# Antibody variants against a gammaproteobacterial ABM domain-containing protein

Target, an ABM domain-containing protein from Gammaproteobacteria: MAILELVTFKLAAGISNTEFLAENEKLNNWVKSQPGFEYRALAQAEDGSWTDTVFWQNMENASAAQQSFGEEPSLQGMMKVIDMESVKVDHQQIHTMQAPA

Starting antibody Fv, numbered sequentially along each chain: VH: QVQLVQSGAEVKKPGSSVKVSCKASGGTLSKHWIGWVRQAPGQGLEWVGSVFPSSGATNYARKFQGRVTITADKSSNIAYMELTSLRFEDTAVYYCARLERNELKGTLKLPSLYIDVWGQGTTVTVSS VL: QSALTQPPSASGSPGQSVTISCTGTYNDIGNNNYVSWYQQHAGKVPKLMIFEDSKRPSGVPDRFSGSKSGNTASLTVSGLQAEDEADYYCSSSNAYFNIQVFGGGTKLTVL

Predicted starting complex, target first:
């Protein structure tokens, strides 16, 4: 069962978009190697908050990646640029998904 | 069965630092997040932060960011919490805690994460 | 940093049931996170009573039960006994970052 992972968050106080996006490059490199990874889109709203949307083949893959994310030394910098107390995570069952031909 | 044994009580002056140790026996620290929880006199439980001993990855509560350092030495099976620039309000019992993580199939929820083993606590008193 | 609200106190007579609530300020209790409950007698270390919303560890009497509806978790102590007099804390976790969020605690008095 394919899964949409929706994560919303704010940056830590005093962190610029540029500083955050530098850490995000490490996250992009890491997530591409995770079992069951399908797609990721990272977006920012007008109020400055961020939404990270990730597509997984199943919930077991999403959960394993989440565990690996927290334990990964190369992503420690990401932990410092996000306000971790602002993070909201939701996992949703994907019923349909379409892409351009 | 894992037990967490902490270092003894400390009396410190304002502005100094304290480093509390937490040694695991009956098991290893390397496969669990090790957390720290404090409790000021007459107050509730307060999360300080945690470390994953295998990788050294940490996270700290916002309130303690910049003053706390949590480390682990997995070869000796000891975790440490160091709190700097001590204030009178840092007077508390500091507990180390082993976090257990459990994933259930057939759910969209995040993994279960709870404290299954508590250390005995270390009283830190900040007084002049 | 308490995102979880508990009543500061609760009371009951021996043999009665008491329910302690734990309400989140956002959806981290709702459908995404598990709740645990800890009992702490005066001067003692906390003890896990409930995990995964409603499960009891081995050795915890079945008169302790946990439930969750919406953004509110509840601990019910039935058949109240004198030794149940303690402080009770709910906790929710952000398992994404391996952190715990505690409620403010409830002092349960057995009358």
């Amino acid at each position: 069962m394919a899964i949409l992972e929706l994560v919303t968050f704010k940056l830590a106080a005093g962190i610029s978009n540029t500083e955050f996006l530098a850490e995000n490059e490490k996250l992009n490199n890491w997530v591409k190697s995770q079992p069951g990874f399908e797609y990721r889109a990272l977006a920012q709203a007008e109020d400055g908050s961020w939404t990270d949307t990730v597509f997984w083949q199943n919930m077991e893959n999403a959960s394993a990646a989440q565990q690996s994310f927290g334990e990964e030394p190369s992503l420690q910098g990401m932990m410092k640029v996000i306000d971790m107390e602002s993070v909201k995570v939701d996992h949703q069952q994907i019923h349909t998904m379409q892409a351009p031909a | 069965q894992v037990q967490l044994v902490q270092s003894g009580a400390e009396v410190k002056k304002p502005g100094s630092s304290v480093k509390v140790s937490c040694k695991a026996s009956g098991g290893t620290l390397s496969k669990h997040w090790i957390g720290w929880v404090r409790q000021a006199p007459g107050q509730g439980l307060e999360w300080v932060g945690s470390v994953f001993p295998s990788s050294g990855a940490t996270n700290y509560a916002r309130k303690f960011q910049g003053r706390v350092t949590i480390t682990a030495d997995k070869s000796s099976n000891i975790a440490y919490m160091e709190l700097t620039s001590l204030r009178f309000e840092d007077t508390a019992v500091y507990y180390c805690a082993r976090l257990e993580r459990n994933e259930l199939k057939g759910t969209l929820k995040l993994p279960s994460l709870y404290i299954d083993v508590w250390g005995q606590g270390t009283t830190v008193t900040v007084s002049s | 940093q308490s995102a979880l609200t508990q009543p500061p106190s609760a009371s009951g007579s021996p043999g009665q049931s008491v329910t302690i609530s734990c309400t989140g300020t956002y959806n981290d209790i709702g459908n995404n996170n598990y709740v645990s409950w800890y009992q702490q007698h005066a001067g003692k270390v906390p003890k896990l009573m409930i995990f995964e919303d409603s499960k009891r560890p081995s050795g915890v009497p079945d008169r302790f039960s946990g439930s969750k509806s919406g953004n509110t978790a509840s601990l019910t102590v039935s058949g109240l006994q004198a030794e149940d007099e303690a402080d009770y804390y709910c906790s929710s976790s952000n398992a994404y970052f391996n952190i715990q969020v505690f409620g403010g605690g409830t002092k349960l008095t057995v009358l």

All structures and effects on binding were inferred from computer predictions, not measured.

## 1. Heavy-chain A57M and L110I

The A57M/L110I mutant was predicted to bind more avidly than the starting antibody and became the working design. In CDR-H2, Ala57 had touched only target Glu71, whereas the long, flexible methionine lay along target Gly70 to Pro73 and reached Leu75, Gln76 and Met79. In CDR-H3, Ile110 kept leucine's contact with target Val89, and Arg101 traded a hydrogen bond to target Gln66 for a salt bridge with Glu71. Methionine's wider coverage was a plausible cause, though neither substitution was tested alone.

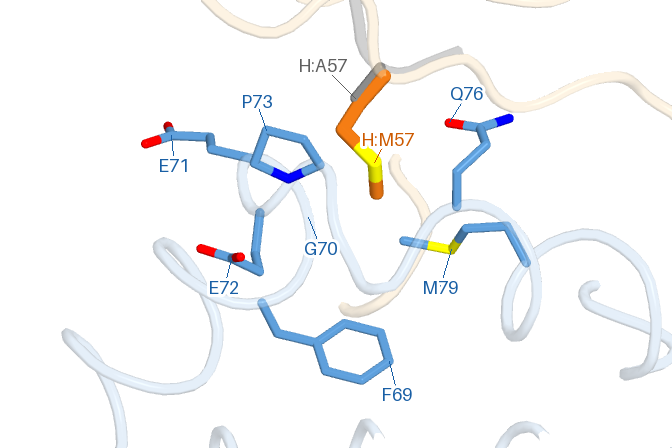
Heavy-chain A57M near target Glu71, Pro73, Gln76 and Met79, with the old side chain gray, the new one orange and target residues blue. Each close-up shows one of several predicted models, with close polar atoms joined by dashes; a bond that most other predictions lack is treated as absent in the text.

## 2. Light-chain N32Y and I99M

Relative to the working design, N32Y with I99M was predicted to bind far worse and was dropped. Tyr32 in CDR-L1 kept asparagine's hydrogen bond to the target Val89 backbone and added packing there. In CDR-L3, however, Met99 only grazed target Met84 and Glu85, where branched isoleucine had rested. Heavy-chain Arg101 also lost its salt bridge, suggesting that the disturbance spread.

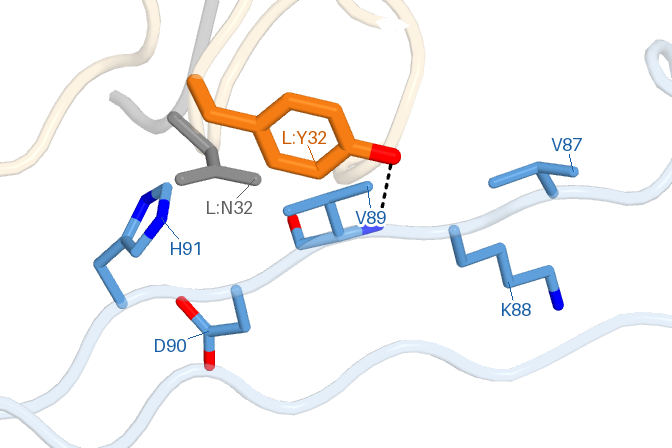
Light-chain N32Y beside target Lys88, Val89 and Asp90.

## 3. Heavy-chain S55E and L108F

The sequence containing S55E and L108F bound more loosely in the model and was not kept. Glu55 in CDR-H2 lost serine's hydrogen bond to the target Glu71 backbone and put negative charge near that acidic residue. Phe108 in CDR-H3 stayed against target Met59 and reached Ile3, but gave up leucine's packing and backbone hydrogen bond with His91.

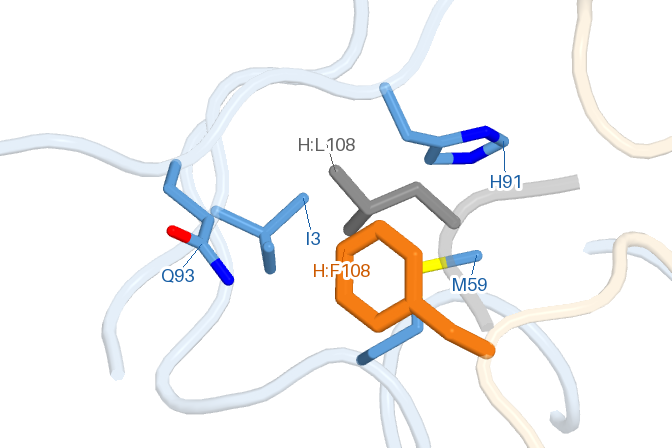
Heavy-chain L108F among target Ile3, Met59 and His91.

## 4. Light-chain Y26R and A95N

When Y26R and A95N were introduced, the predicted complex was weaker, so the working design stood. Tyr26 in CDR-L1 had hydrogen-bonded to target Asp90, while arginine found no stable partner despite its complementary charge. Ala95 in CDR-L3 had no stable contact, and asparagine merely brushed target Met84, Glu85 and Val87. Heavy-chain Met57 also slipped off target Glu71 to Pro73.

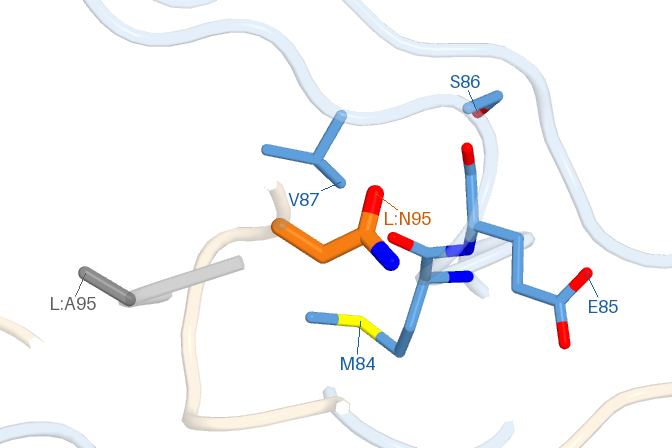
Light-chain A95N near target Met84, Glu85 and Val87, with the old binder overlaid on the new pose.

## 5. Light-chain Y96D and F97V

The Y96D/F97V mutant was expected to bind far less avidly and was discarded. In CDR-L3, Tyr96 had hydrogen-bonded to target Glu5 and packed against Val7, Gln66, Phe69, Val87 and Val89. Phe97 had covered target Phe69, Met79, Ile82, Met84 and Val87. The variant could not be placed reliably, but removing both rings presumably left this largely hydrophobic patch unfilled.

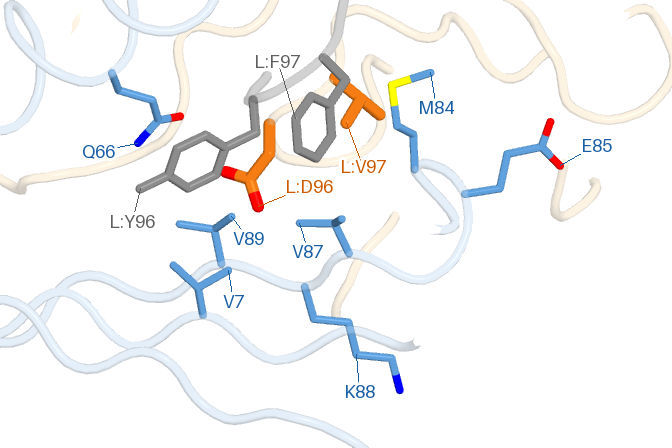
Light-chain Y96D and F97V near target Val7, Met84, Val87 and Val89, with the variant overlaid on the earlier design's pose.

## 6. Heavy-chain R101H and light-chain Y96H

Compared with the working design, R101H plus Y96H was computed to bind far worse and was rejected. Again the binding arrangement was uncertain. Histidine, shorter and mostly neutral, would struggle to reproduce Arg101's salt bridge with target Glu71 and its packing on Gln67. At light-chain 96 it offered a ring, but without tyrosine's reach toward target Glu5.

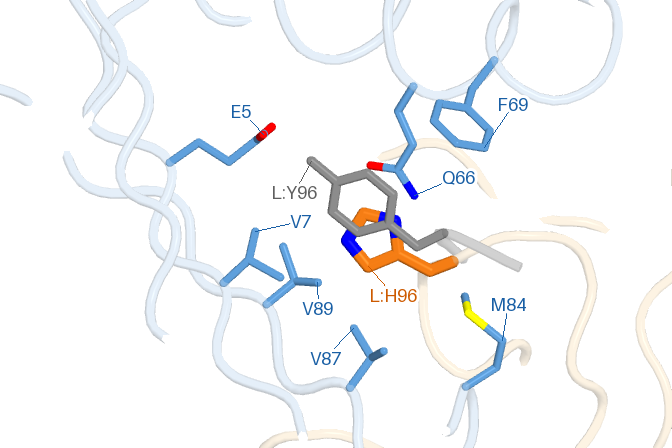
Light-chain Y96H amid target Glu5, Gln66, Phe69 and Val89.

## 7. Heavy-chain I110T and light-chain N32Y

The sequence carrying I110T and N32Y was predicted to bind more loosely and was set aside. Thr110 still touched target Val89, although with less hydrophobic surface to offer. Tyr32 exchanged asparagine's bond to the Val89 backbone for packing and a hydrogen bond with target Asp90. Heavy-chain Met57 again lost its hold on target Glu71 to Pro73.

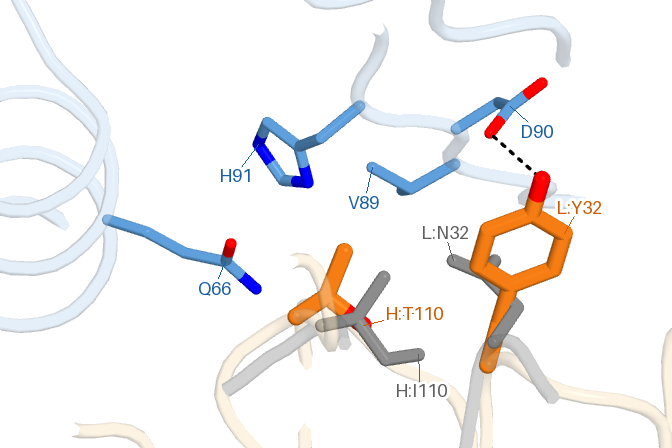
Heavy-chain I110T and light-chain N32Y around target Val89 and Asp90.

## 8. Heavy-chain N59Y and light-chain Y26N

With N59Y and Y26N, the modelled complex was weaker, and neither was retained. Tyr59 in CDR-H2 added target Met79 to asparagine's contact with Met84. Asn26, probably too short, lost tyrosine's hydrogen bond to target Asp90. That loss may have outweighed the extra packing.

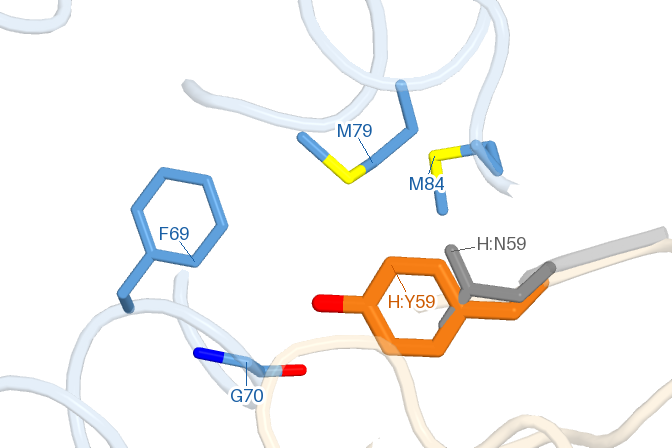
Heavy-chain N59Y beside target Met79 and Met84.

## 9. Heavy-chain I110P and light-chain F97Y

The I110P/F97Y mutant was computed to bind far less avidly, leaving the working design unchanged. Proline, which constrains a loop's backbone, lost isoleucine's contact with target Val89. Tyr97 kept target Met84 and Val87 but lost Phe69, Met79 and Ile82, perhaps because its hydroxyl suited that greasy surface poorly.

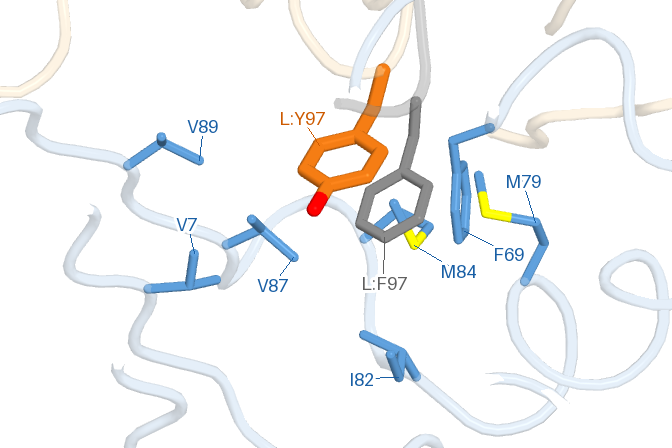
Light-chain F97Y with target Phe69, Met79, Ile82, Met84 and Val87.

## 10. Heavy-chain P111H and light-chain N32Y

Against the working design, P111H with N32Y was predicted to bind worse and was dropped. In CDR-H3, Pro111 had rested on target Ser63 and Gln66; histidine packed on Gln66 and Gln67 and made a backbone hydrogen bond to Gln66. Tyr32 lost asparagine's bond to target Val89 and found no lasting replacement. Every variant containing N32Y had fared worse in the predictions, casting suspicion on it without isolating it.

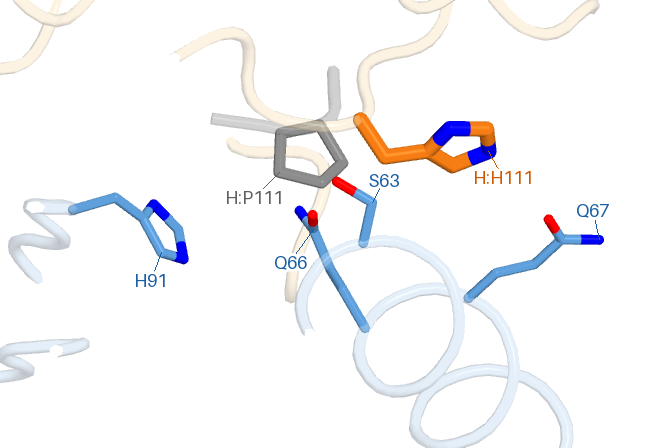
Heavy-chain P111H near target Ser63, Gln66 and Gln67.

## 11. Heavy-chain W33H and light-chain N94I

The sequence containing W33H and N94I bound more tightly in the prediction and became the working design. In CDR-H1, Trp33 had leaned on target Gly70, whereas the smaller, polar histidine hydrogen-bonded to Glu71. In CDR-L3, Asn94 had skimmed target Met84 and Val87, while isoleucine packed against Glu85. Light-chain Ala95 also settled onto target Val89, although Phe97 left Phe69. Either substitution could have supplied the gain.

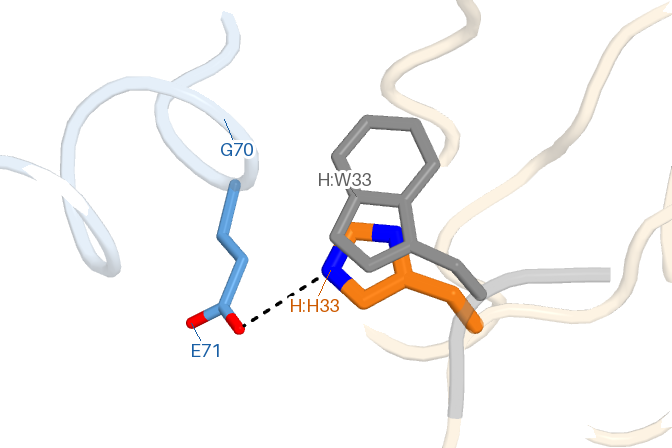
Heavy-chain W33H beside target Gly70 and Glu71.

## 12. Heavy-chain F52S and light-chain N27K

When F52S and N27K were introduced, the predicted complex was far weaker, and both were rejected. Ser52 in CDR-H2 replaced the ring's packing on target Glu71 with a hydrogen bond. Asn27 in CDR-L1 had bonded to the backbone of target Val87 and Val89 and packed on Lys88; lysine instead formed a salt bridge with Asp90. The new polar contacts apparently did not make up for the lost packing and backbone bonds.

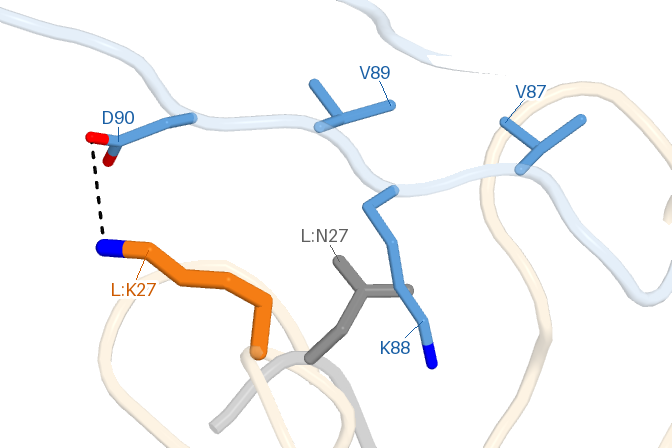
Light-chain N27K along target Val87 to Asp90.

## 13. Heavy-chain H33K and light-chain Y96A

The H33K/Y96A mutant was expected to bind far less avidly and was not kept. Despite its positive charge, Lys33 lost histidine's bond to target Glu71 and made no persistent contact. Ala96 retained only target Gln66, giving up Glu5, Phe69 and Val89. As with aspartate and histidine, a smaller residue seemed unable to replace Tyr96.

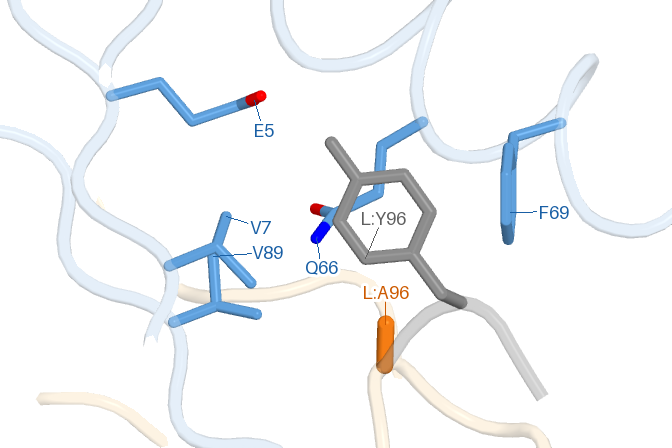
Light-chain Y96A facing target Glu5, Gln66, Phe69 and Val89.

## 14. Light-chain Y26R and A95F

Relative to the working design, Y26R with A95F was predicted to bind far worse and was discarded. This time Arg26 replaced tyrosine's hydrogen bond with a salt bridge to target Asp90. Phe95 left alanine's partner, target Val89, for Phe69, Met84 and Val87. Light-chain Tyr96 lost its bond to target Glu5, suggesting that the added ring crowded its neighbor.

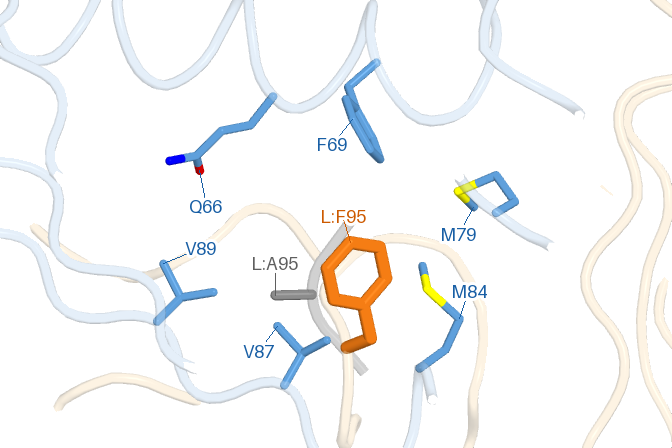
Light-chain A95F near target Phe69, Met84, Val87 and Val89.

## 15. Heavy-chain S55D and light-chain A95V

The sequence with S55D and A95V bound far more loosely in the model and was dropped. Like glutamate earlier, Asp55 stayed on target Pro73 but lost serine's bond to the Glu71 backbone. Val95 kept alanine's contact with target Val89, while heavy-chain Pro111 lost a backbone bond to target Gln66. Charge repulsion may have contributed, but these modest changes did not fully explain so large a drop.

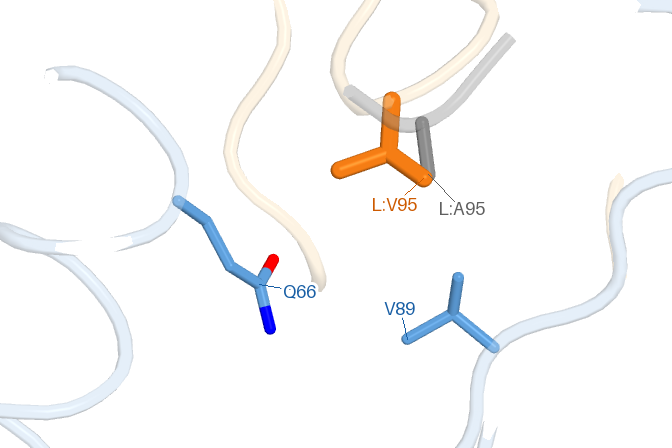
Light-chain A95V beside target Gln66 and Val89.

## 16. Heavy-chain T58R and P111S

When T58R and P111S were introduced, the predicted complex was tighter, and both were kept. Arg58 in CDR-H2 preserved the backbone hydrogen bond to target Gln76 but lost threonine's side-chain bond. Ser111 kept proline's packing and backbone bond with target Gln66, while losing Ser63 and Gln67. The contacts did not explain the improvement.

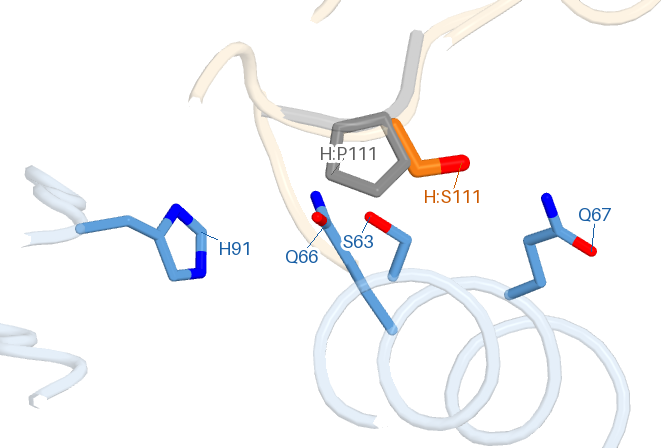
Heavy-chain P111S near target Ser63, Gln66 and Gln67.

## The final design and what the target wants

Variant 16 was the best overall, with a confidently modelled interface and far better predicted binding than the start. It carried heavy-chain W33H, A57M, T58R, L110I and P111S, plus light-chain N94I.

Final sequence: VH: QVQLVQSGAEVKKPGSSVKVSCKASGGTLSKHHIGWVRQAPGQGLEWVGSVFPSSGMRNYARKFQGRVTITADKSSNIAYMELTSLRFEDTAVYYCARLERNELKGTLKISSLYIDVWGQGTTVTVSS VL: QSALTQPPSASGSPGQSVTISCTGTYNDIGNNNYVSWYQQHAGKVPKLMIFEDSKRPSGVPDRFSGSKSGNTASLTVSGLQAEDEADYYCSSSIAYFNIQVFGGGTKLTVL

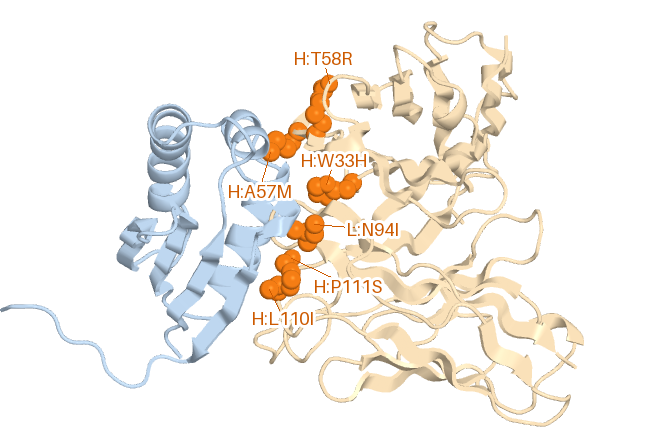
The final complex, with the target pale blue, the binder pale orange and side chains differing from the start as orange spheres.

Substitutions always came in pairs, so individual preferences remain inferences. The predictions favored light-chain Tyr96 and Phe97 over the target's hydrophobic patch around Phe69, Met79, Met84 and Val89, with tyrosine also reaching Glu5. Beside them, they favored small alanine at light-chain 95 and isoleucine at light-chain 99. Hydrophobic heavy-chain Met57 suited target Leu75 and Met79, as Leu108 suited Met59 and His91, and Ile110 suited Val89.

Around target Glu71, the predictions favored hydrogen bonds from heavy-chain His33 and Ser55, packing from Phe52 and a salt bridge from Arg101. Heavy-chain Arg62, never varied, paired with target Asp83 and Glu85. Along the target's Val89 strand, neutral hydrogen-bonding residues were preferred: light-chain Asn27 and Asn32 for the backbone and Tyr26 for Asp90.

The predictions argued against shrinking light-chain 96 or 97, adding a hydroxyl at 97, enlarging light-chain 32 or 95, and placing an acid at heavy-chain 55. They also disfavored trading established hydrogen bonds for lysine or arginine simply because a target acid lay nearby.